The target is a GNAT-family acetyltransferase from Bacteroidota.

Target sequence: MNTREFNVQHTSETEWEEIIGLFDLAMQLDGKNGYKVWNYIDEDGLRNDIRSKKQYKIVQHGDIVCLFSIQYADPHIWKEREQGDALYLHRIVVNPKFKGQKHFEKVLRWAREHAQESGFKFIRMDTWADNDRIINYYKSFGFDFIGNHTTGSEAELPIQNRNLKVALLQLPLTAT

Starting nanobody, numbered sequentially rather than by an antibody scheme: EVQLVESGGGLVQAGGSLRLSCVASGITRPNTERAWYRQPPGNERDWVATIVGKLTQYADSVKGRFTVSRDNAKNTLYLQMNSLEPEDTATYYCWDGARAIWGQGTLVTVSS

A model of the two together, with the target as the first chain:
């Protein structure tokens, strides 16, 4: 068996229906399991990320197994910590048909390589502050819990991202 | 207060070259995301190129013809545009990702 049987690729606008369908399904399943869910998807933001090569898919044997987005800045959440030295992971969605296969490890391997090629010092993410299971899961990969943050009601934030309590997680990258 | 000012646009014949500049005022950081977008007449603003840290990325339509670079000592972002085509006609905008601010744009017209 090949050790690299998956590929991380940019998404394209021609895949819109499949991508949005996976986001919708992930929201439905999280709601049924009692987790907090988004009220709706920021479609304009997602399209902008696709167009600017910030939306990614992990493909394994021809199937999309995971989706994730990146940003190179997040000043509304990370505020004074924003120093242009971090890669931000957002909207990580596992295809339910392929759950339980630790797809985050694939995301993180790619993110480490991408961040090192870009000269960044950190990988950052945020998640629901009251979801200890997911927080501990990310910490098991070496992420540090930095603290909680409650998003404001700023007009610059999409309405679905206002007044949310999130946990801030940061992975330092080795300088060597 | 950061402002971005683009320059270098103009009229050029197909096959020609231009270099756009975007001077940033205020404090900038060397690794922050900077990008070029363009808005063709009557169309939406389209992504052209990004520079962040050591990474450069390009829209497929410009790859191989355009080069993004920066001079941190001058707080200036550049876009070198070679082998220009009439479809490259647009107002070109620079963008600072860390502050989510735009320049006011510079017009490039490529005649056939």
């Amino acid at each position: 068996m090949n050790t690299r049987e998956f590929n991380v690729q940019h998404t394209s606008e021609t895949e819109w229906e499949e991508i949005i369908g996976l986001f919708d399904l992930a929201m439905q399943l999280d709601g049924k399991n009692g987790y907090k869910v988004w009220n709706y998807i920021d479609e304009d933001g997602l399209r902008n990320d696709i167009r600017s090569k910030k939306q990614y898919k992990i493909v394994q044997h021809g199937d999309i197994v995971c989706l994730f987005s990146i940003q190179y800045a997040d000043p509304h959440i990370w505020k004074e910590r924003e120093q242009g030295d971090a890669l931000y992971l957002h909207r990580i969605v596992v295809n339910p048909k392929f759950k339980g296969q630790k797809h985050f490890e694939k995301v993180l391997r790619w993110a480490r390589e991408h961040a090192q090629e870009s000269g960044f010092k950190f990988i950052r993410m945020d998640t629901w502050a009251d979801n200890d299971r997911i927080i501990n899961y990310y910490k098991s990969f070496g992420f540090d819990f930095i603290g909680n943050h409650t998003t404001g009601s700023e007009a610059e934030l999409p309405i679905q991202n206002r007044n949310l309590k999130v946990a801030l997680l940061q992975l330092p990258l080795t300088a060597t | 207060e950061v402002q971005l000012v683009e320059s270098g646009g103009g009229l050029v014949q197909a096959g020609g070259s231009l270099r756009l500049s975007c001077v940033a005022s205020g404090i900038t950081r060397p690794n922050t995301e900077r990008a070029w977008y363009r808005q063709p007449p009557g169309n939406e603003r389209d992504w052209v190129a990004t520079i962040v840290g050591k990474l450069t990325q390009y829209a497929d339509s410009v790859k191989g013809r355009f080069t993004v670079s920066r001079d941190n000592a001058k707080n200036t972002l550049y876009l070198q545009m070679n082998s220009l085509e009439p479809e490259d006609t647009a107002t070109y905008y620079c963008w600072d990702g860390a502050r989510a601010i735009w320049g006011q744009g510079t017009l490039v017209t490529v005649s056939s």

All structures and outcomes below are computed predictions, and none has been tested in an experiment.

The first mutant combines R29Q, L55I and G97D, and is predicted to bind less tightly than the starting nanobody, which remains the baseline. Gln29 in CDR1 hydrogen-bonds to the backbone of target Gln83 but lacks the arginine's packing. In CDR2, Ile55 keeps target His114 and trades Tyr72 and Ser118 for Glu117, while Asp97 in CDR3 only grazes the surface. Binder Glu44 loses its salt bridge to target Arg51, and binder Lys54 its backbone hydrogen bond to target Ser118. No single substitution can be blamed.

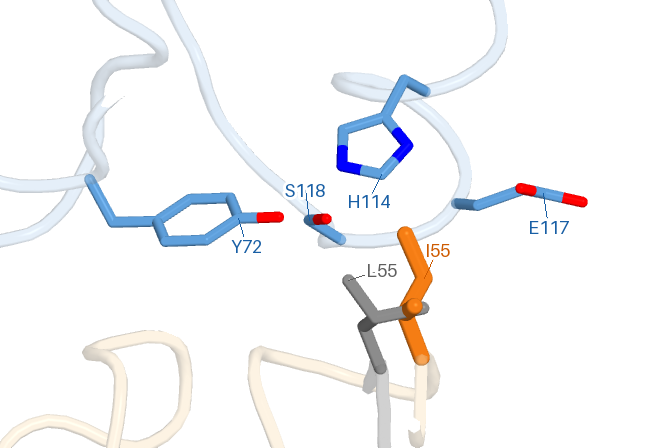
L55I beside target Tyr72, His114, Glu117 and Ser118, with the old side chain gray, the new one orange and target residues blue. In every panel, a dashed line is a polar contact in that particular model; the text goes by what most predictions agree on, which may be fewer bonds.

Introduced into the baseline, E33F and V52L produce a large loss in predicted binding. In the baseline, Glu33 forms a salt bridge with target Lys54 and rests against Tyr72, while binder Val52 sits against target Tyr72 and Phe120. The mutant cannot be placed reliably, so lost charge pairing and crowding near Tyr72 are only plausible explanations.

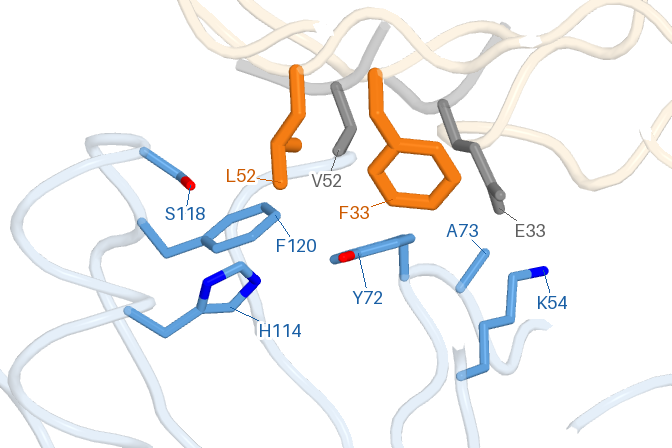
V52L and E33F with target Lys54, Tyr72 and Phe120.

The bottom line on Q57D, Y58R and G97E is much poorer predicted binding. Asp57 and Glu97 replace faint contacts with salt bridges to target Lys53 and Lys54, respectively, and binder Arg58 keeps the backbone hydrogen bond to Lys53. These contacts do not explain the loss, though charged groups can pay more to shed water than they recover by pairing.

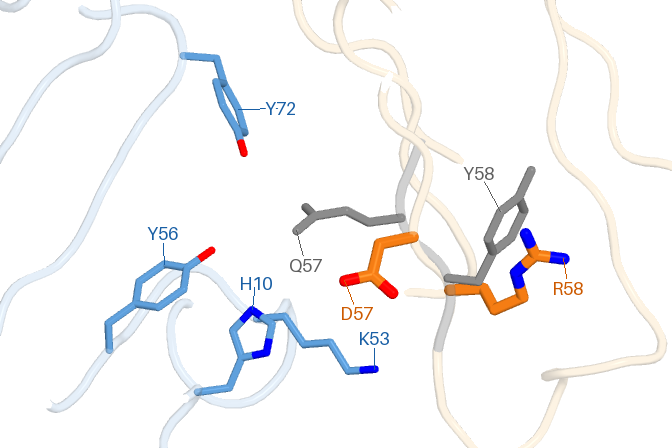
Q57D and Y58R with target His10, Lys53, Tyr56 and Tyr72.

The G53F mutant is expected to bind about as tightly as the baseline. Where the CDR2 glycine only brushes target Ser118, the ring lies against Gly119 and Phe120. Neighbouring binder Lys54 loses its backbone hydrogen bond to Ser118, which may offset the added packing. Glycine stays.

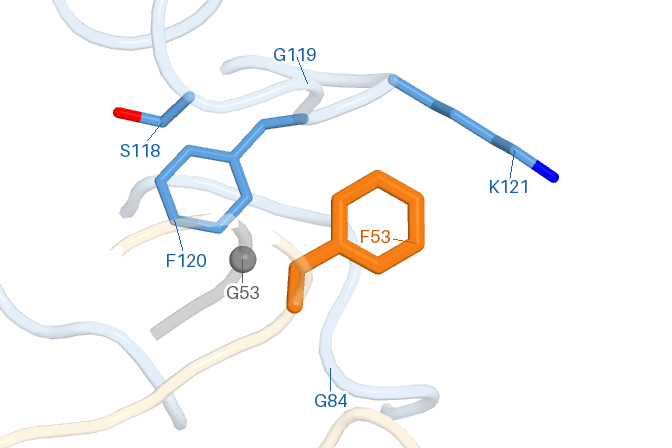
G53F with target Ser118, Gly119 and Phe120.

Together, R29H and Q57E produce a gain in predicted binding, and this mutant becomes the baseline. His29 gives up the arginine's hydrogen bond to target Gln83, and Glu57 only skims target His10 and Lys53. Elsewhere, binder Asn31 gains a hydrogen bond to the backbone of target Gly119, and binder Trp47 meets target Arg51. However, the Glu44 salt bridge and the backbone bond to target Ser118 disappear, and binder Lys63 nears the like charge of target Lys53. These mixed changes leave the source of the gain unclear.

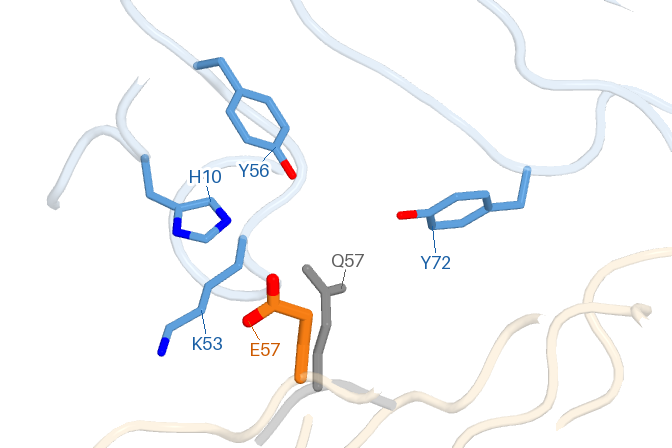
Q57E with target His10, Lys53, Tyr56 and Tyr72.

For G53E with L55F, the bottom line is essentially unaffected binding in the model. Glu53 reaches target Phe120, and Phe55 adds target Tyr72 to the leucine's contact with His114. The binder's Glu44 salt bridge returns, but its newly gained Asn31 and Trp47 contacts go, suggesting an even trade. Neither substitution is kept.

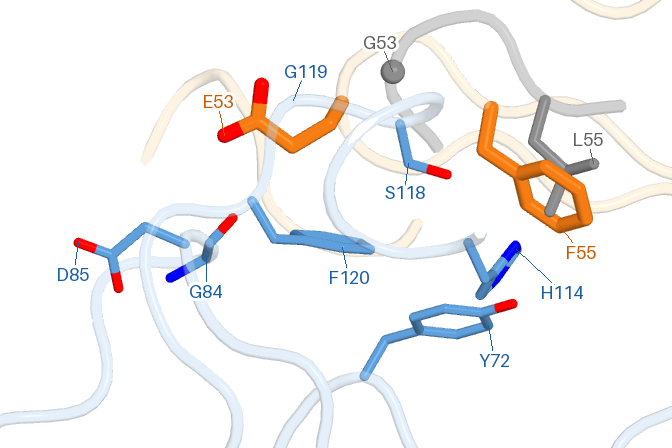
L55F and G53E with target Tyr72, His114 and Phe120.

The W95Q mutant is modelled to bind about as tightly as the baseline and is set aside. This CDR3 tryptophan scarcely reaches target Lys54, and glutamine makes no lasting contact, so the position seems to contribute little. A new hydrogen bond from binder Asn31 to the backbone of target Ser118 brings no evident benefit.

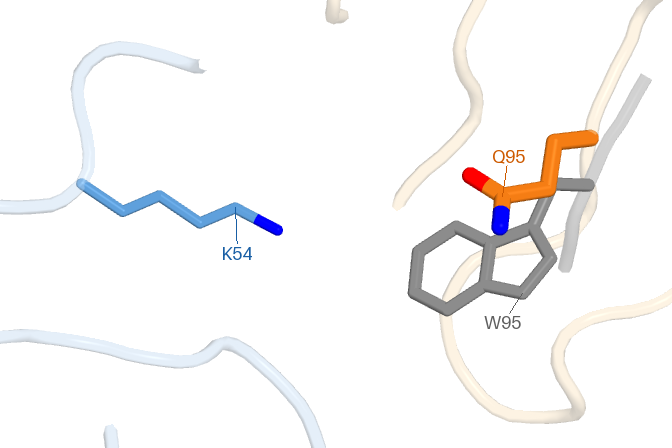
W95Q with target Lys54.

Placed in the baseline, V52F and K54R produce a large loss in computed binding. Phe52 keeps target Tyr72 but contacts His114 in place of Phe120. Arg54 hydrogen-bonds to the backbone of target Gln116 and Glu117, where lysine makes only glancing contact. Excess bulk at position 52 is a reasonable suspect, since the mutant containing Leu52 also fares badly, but neither mutant isolates it.

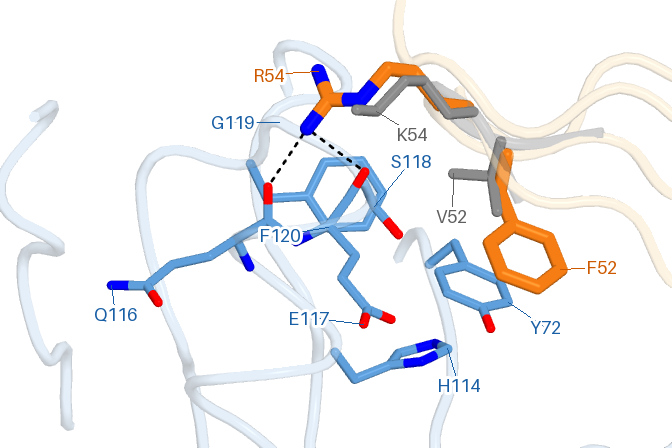
V52F and K54R with target Tyr72, His114, Gln116, Glu117 and Phe120.

The verdict on V52A is improved predicted binding, and alanine joins the baseline. It retains the valine's contact with target Tyr72 and gives up Phe120. A smaller side chain may let CDR2 settle more comfortably, which would fit the results with leucine and phenylalanine. Fewer contacts need not mean a poorer fit.

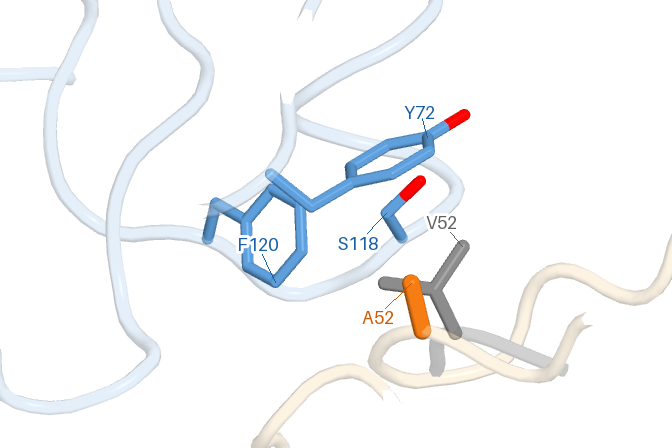
V52A with target Tyr72, Ser118 and Phe120.

With K54R alone, the nanobody is predicted to bind about as tightly as the baseline, so lysine stays. In this baseline, binder Lys54 again has its backbone hydrogen bond to target Ser118. Arginine preserves it and adds bonds to the backbone of Gln116 and Glu117, perhaps merely displacing water. This neutral result points further toward Phe52 as the problem in the earlier pair.

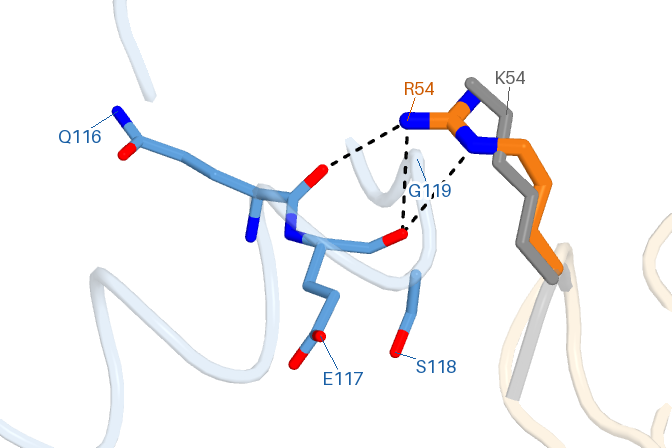
K54R with target Gln116, Glu117 and Ser118.

Introduced into the baseline, A98I produces no net change in predicted binding and is not retained. The CDR3 alanine lightly touches target Ala73, Pro75 and Glu82, whereas isoleucine packs against Glu82. A hydrophobic group may gain little from so polar a partner.

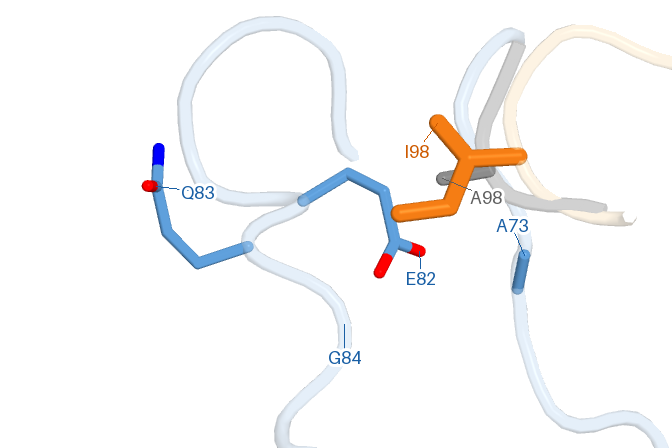
A98I with target Ala73, Glu82, Gln83 and Gly84.

The bottom line on T32R, Y58F and G97P is unaffected predicted binding, and the baseline stands. Arg32 stays peripheral near target Gly84, Pro97 loses the glycine's faint contacts, and binder Glu57 gains a salt bridge to target Lys53. Phe58 keeps the hydrogen bond to Lys53, a backbone interaction that does not need the tyrosine hydroxyl.

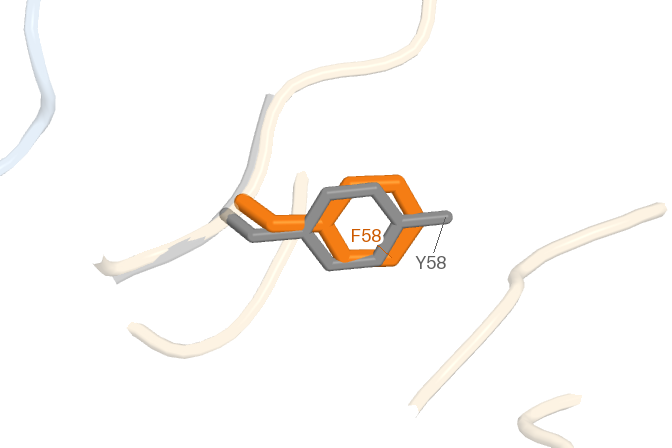
Y58F, with no target residue near enough to be drawn.

The mutant carrying K54R, L55H and A98I is predicted to bind more tightly than the baseline and replaces it. Arg54 adds its bonds to the backbone of target Gln116 and Glu117, and His55 keeps target His114 while releasing Ser118. Binder Ile98 and Glu57 lie against target Glu82 and Lys53, respectively. Because K54R and A98I are each neutral alone, the gain could come from His55 or from the combination; L55H is not tested separately.

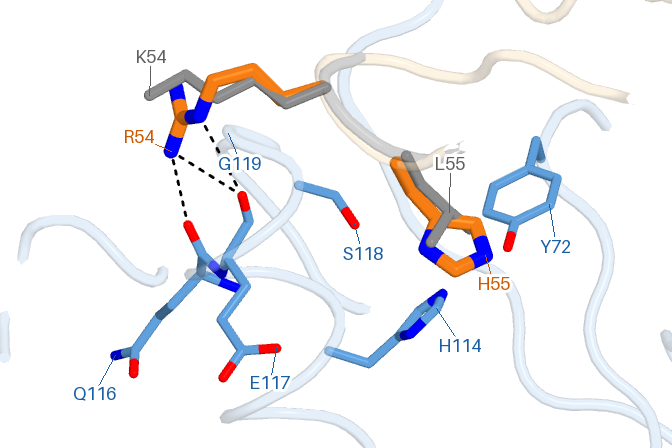
K54R and L55H with target His114, Gln116, Glu117 and Ser118.

On this baseline, R54P produces a loss in predicted binding. Proline rests against target Glu117 and Ser118 but makes none of the arginine's hydrogen bonds, having neither a polar side chain nor a backbone NH. Binder Glu57 also loses its packing against target Lys53. Earlier mutants tolerate losing the Ser118 bond, so proline's rigidity may contribute as well.

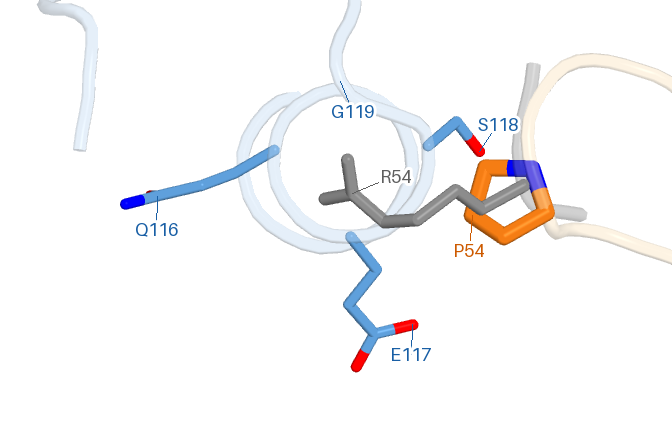
R54P with target Gln116, Glu117 and Ser118.

For N31F, R54H and Y58R, the net result is unchanged binding in the model, and none is kept. Phe31 firms up a marginal contact with target Gly119, and Arg58 preserves the backbone bond to target Lys53. His54 holds on to target Ser118 but loses the bonds to Gln116 and Glu117. A hydrogen bond from binder His29 to target Gln83 and a salt bridge from binder Glu57 to target Lys53 may help compensate.

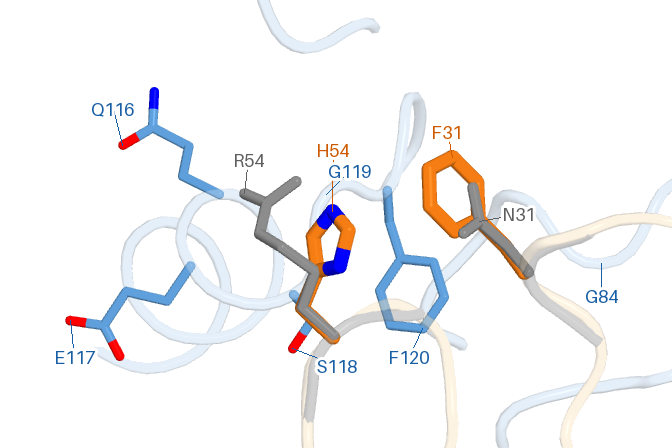
R54H and N31F with target Gln116, Glu117, Ser118 and Gly119.

The R54S and Y58W mutant is expected to bind about as tightly as the baseline, which stays in place. Serine loses the bond to target Gln116 but still hydrogen-bonds to the backbones of Glu117 and Ser118. Trp58, like tyrosine, makes the backbone bond to target Lys53. Reliance on the main chain may explain why both positions accept such different residues.

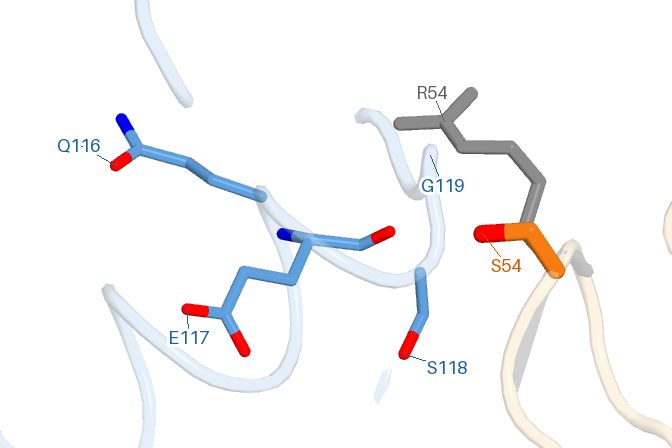
R54S with target Gln116, Glu117 and Ser118.

Introduced together, H55G, A59D and I98Q produce no net change in computed binding and are not carried forward. Gly55 forfeits the packing against target His114, while Gln98 contacts target Glu82 as isoleucine does. Binder Asp59 and framework Asp46 form salt bridges with target Arg51, which binder Trp47 also engages. Gains there may balance the missing histidine.

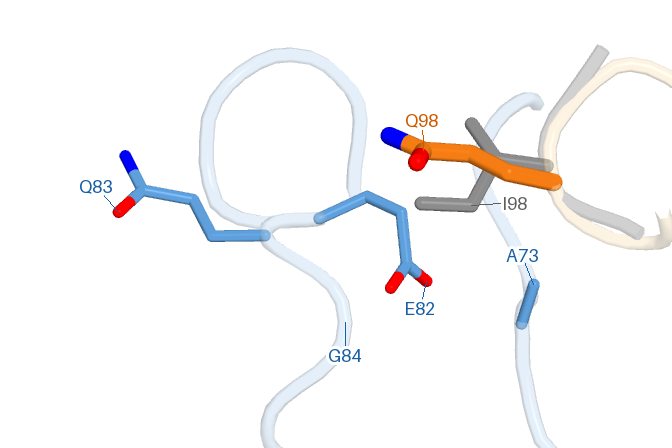
I98Q with target Ala73, Glu82, Gln83 and Gly84.

The bottom line on E57I is no appreciable change in predicted binding, so glutamate stays. Both side chains lie against target Lys53, which suggests that a negative charge is dispensable here. Lysine's long hydrocarbon stem can also partner a nonpolar group.

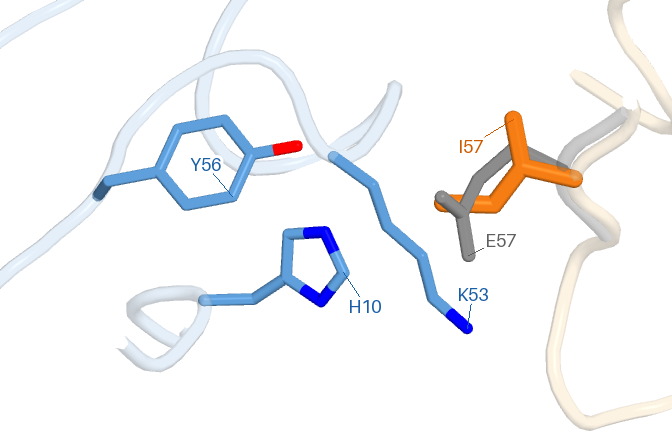
E57I with target His10, Lys53 and Tyr56.

The best design carries R29H, V52A, K54R, L55H, Q57E and A98I. It is predicted to bind far better than the starting nanobody, and its interface is modelled with confidence.

Final sequence: EVQLVESGGGLVQAGGSLRLSCVASGITHPNTERAWYRQPPGNERDWVATIAGRHTEYADSVKGRFTVSRDNAKNTLYLQMNSLEPEDTATYYCWDGIRAIWGQGTLVTVSS

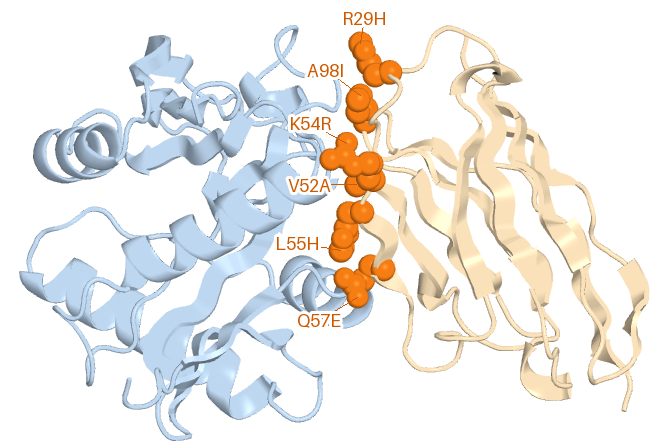
The whole final complex, with the target pale blue, the binder pale orange and the side chains that differ from the start as orange spheres.

For this target, the predictions favor an interface centred on CDR2. The clearest preference is for a small side chain at binder position 52, with alanine against target Tyr72. Position 54 suits a residue that can form the backbone hydrogen bond to target Ser118, as arginine, lysine, histidine and serine do. His55 against target His114 and Ile98 against target Glu82 are favored as a set with Arg54, though none appears irreplaceable.

Around this centre, binder Glu33 and Asp60 pair with target Lys54 and Lys53, binder Trp47 covers target Ser52 and Lys53, and binder His29 rests on target Gln83. These contacts suggest keeping the two acids and the two rings, although their individual contributions are not isolated. Binder position 57 accepts glutamate or isoleucine, and position 58 keeps its backbone bond with varied side chains.

The predictions argue against proline at 54 and, on the less direct evidence of combined substitutions, against bulky residues at 52, phenylalanine in place of Glu33 and acidic residues at 97. An extra salt bridge or packing contact is not enough to ensure better predicted binding.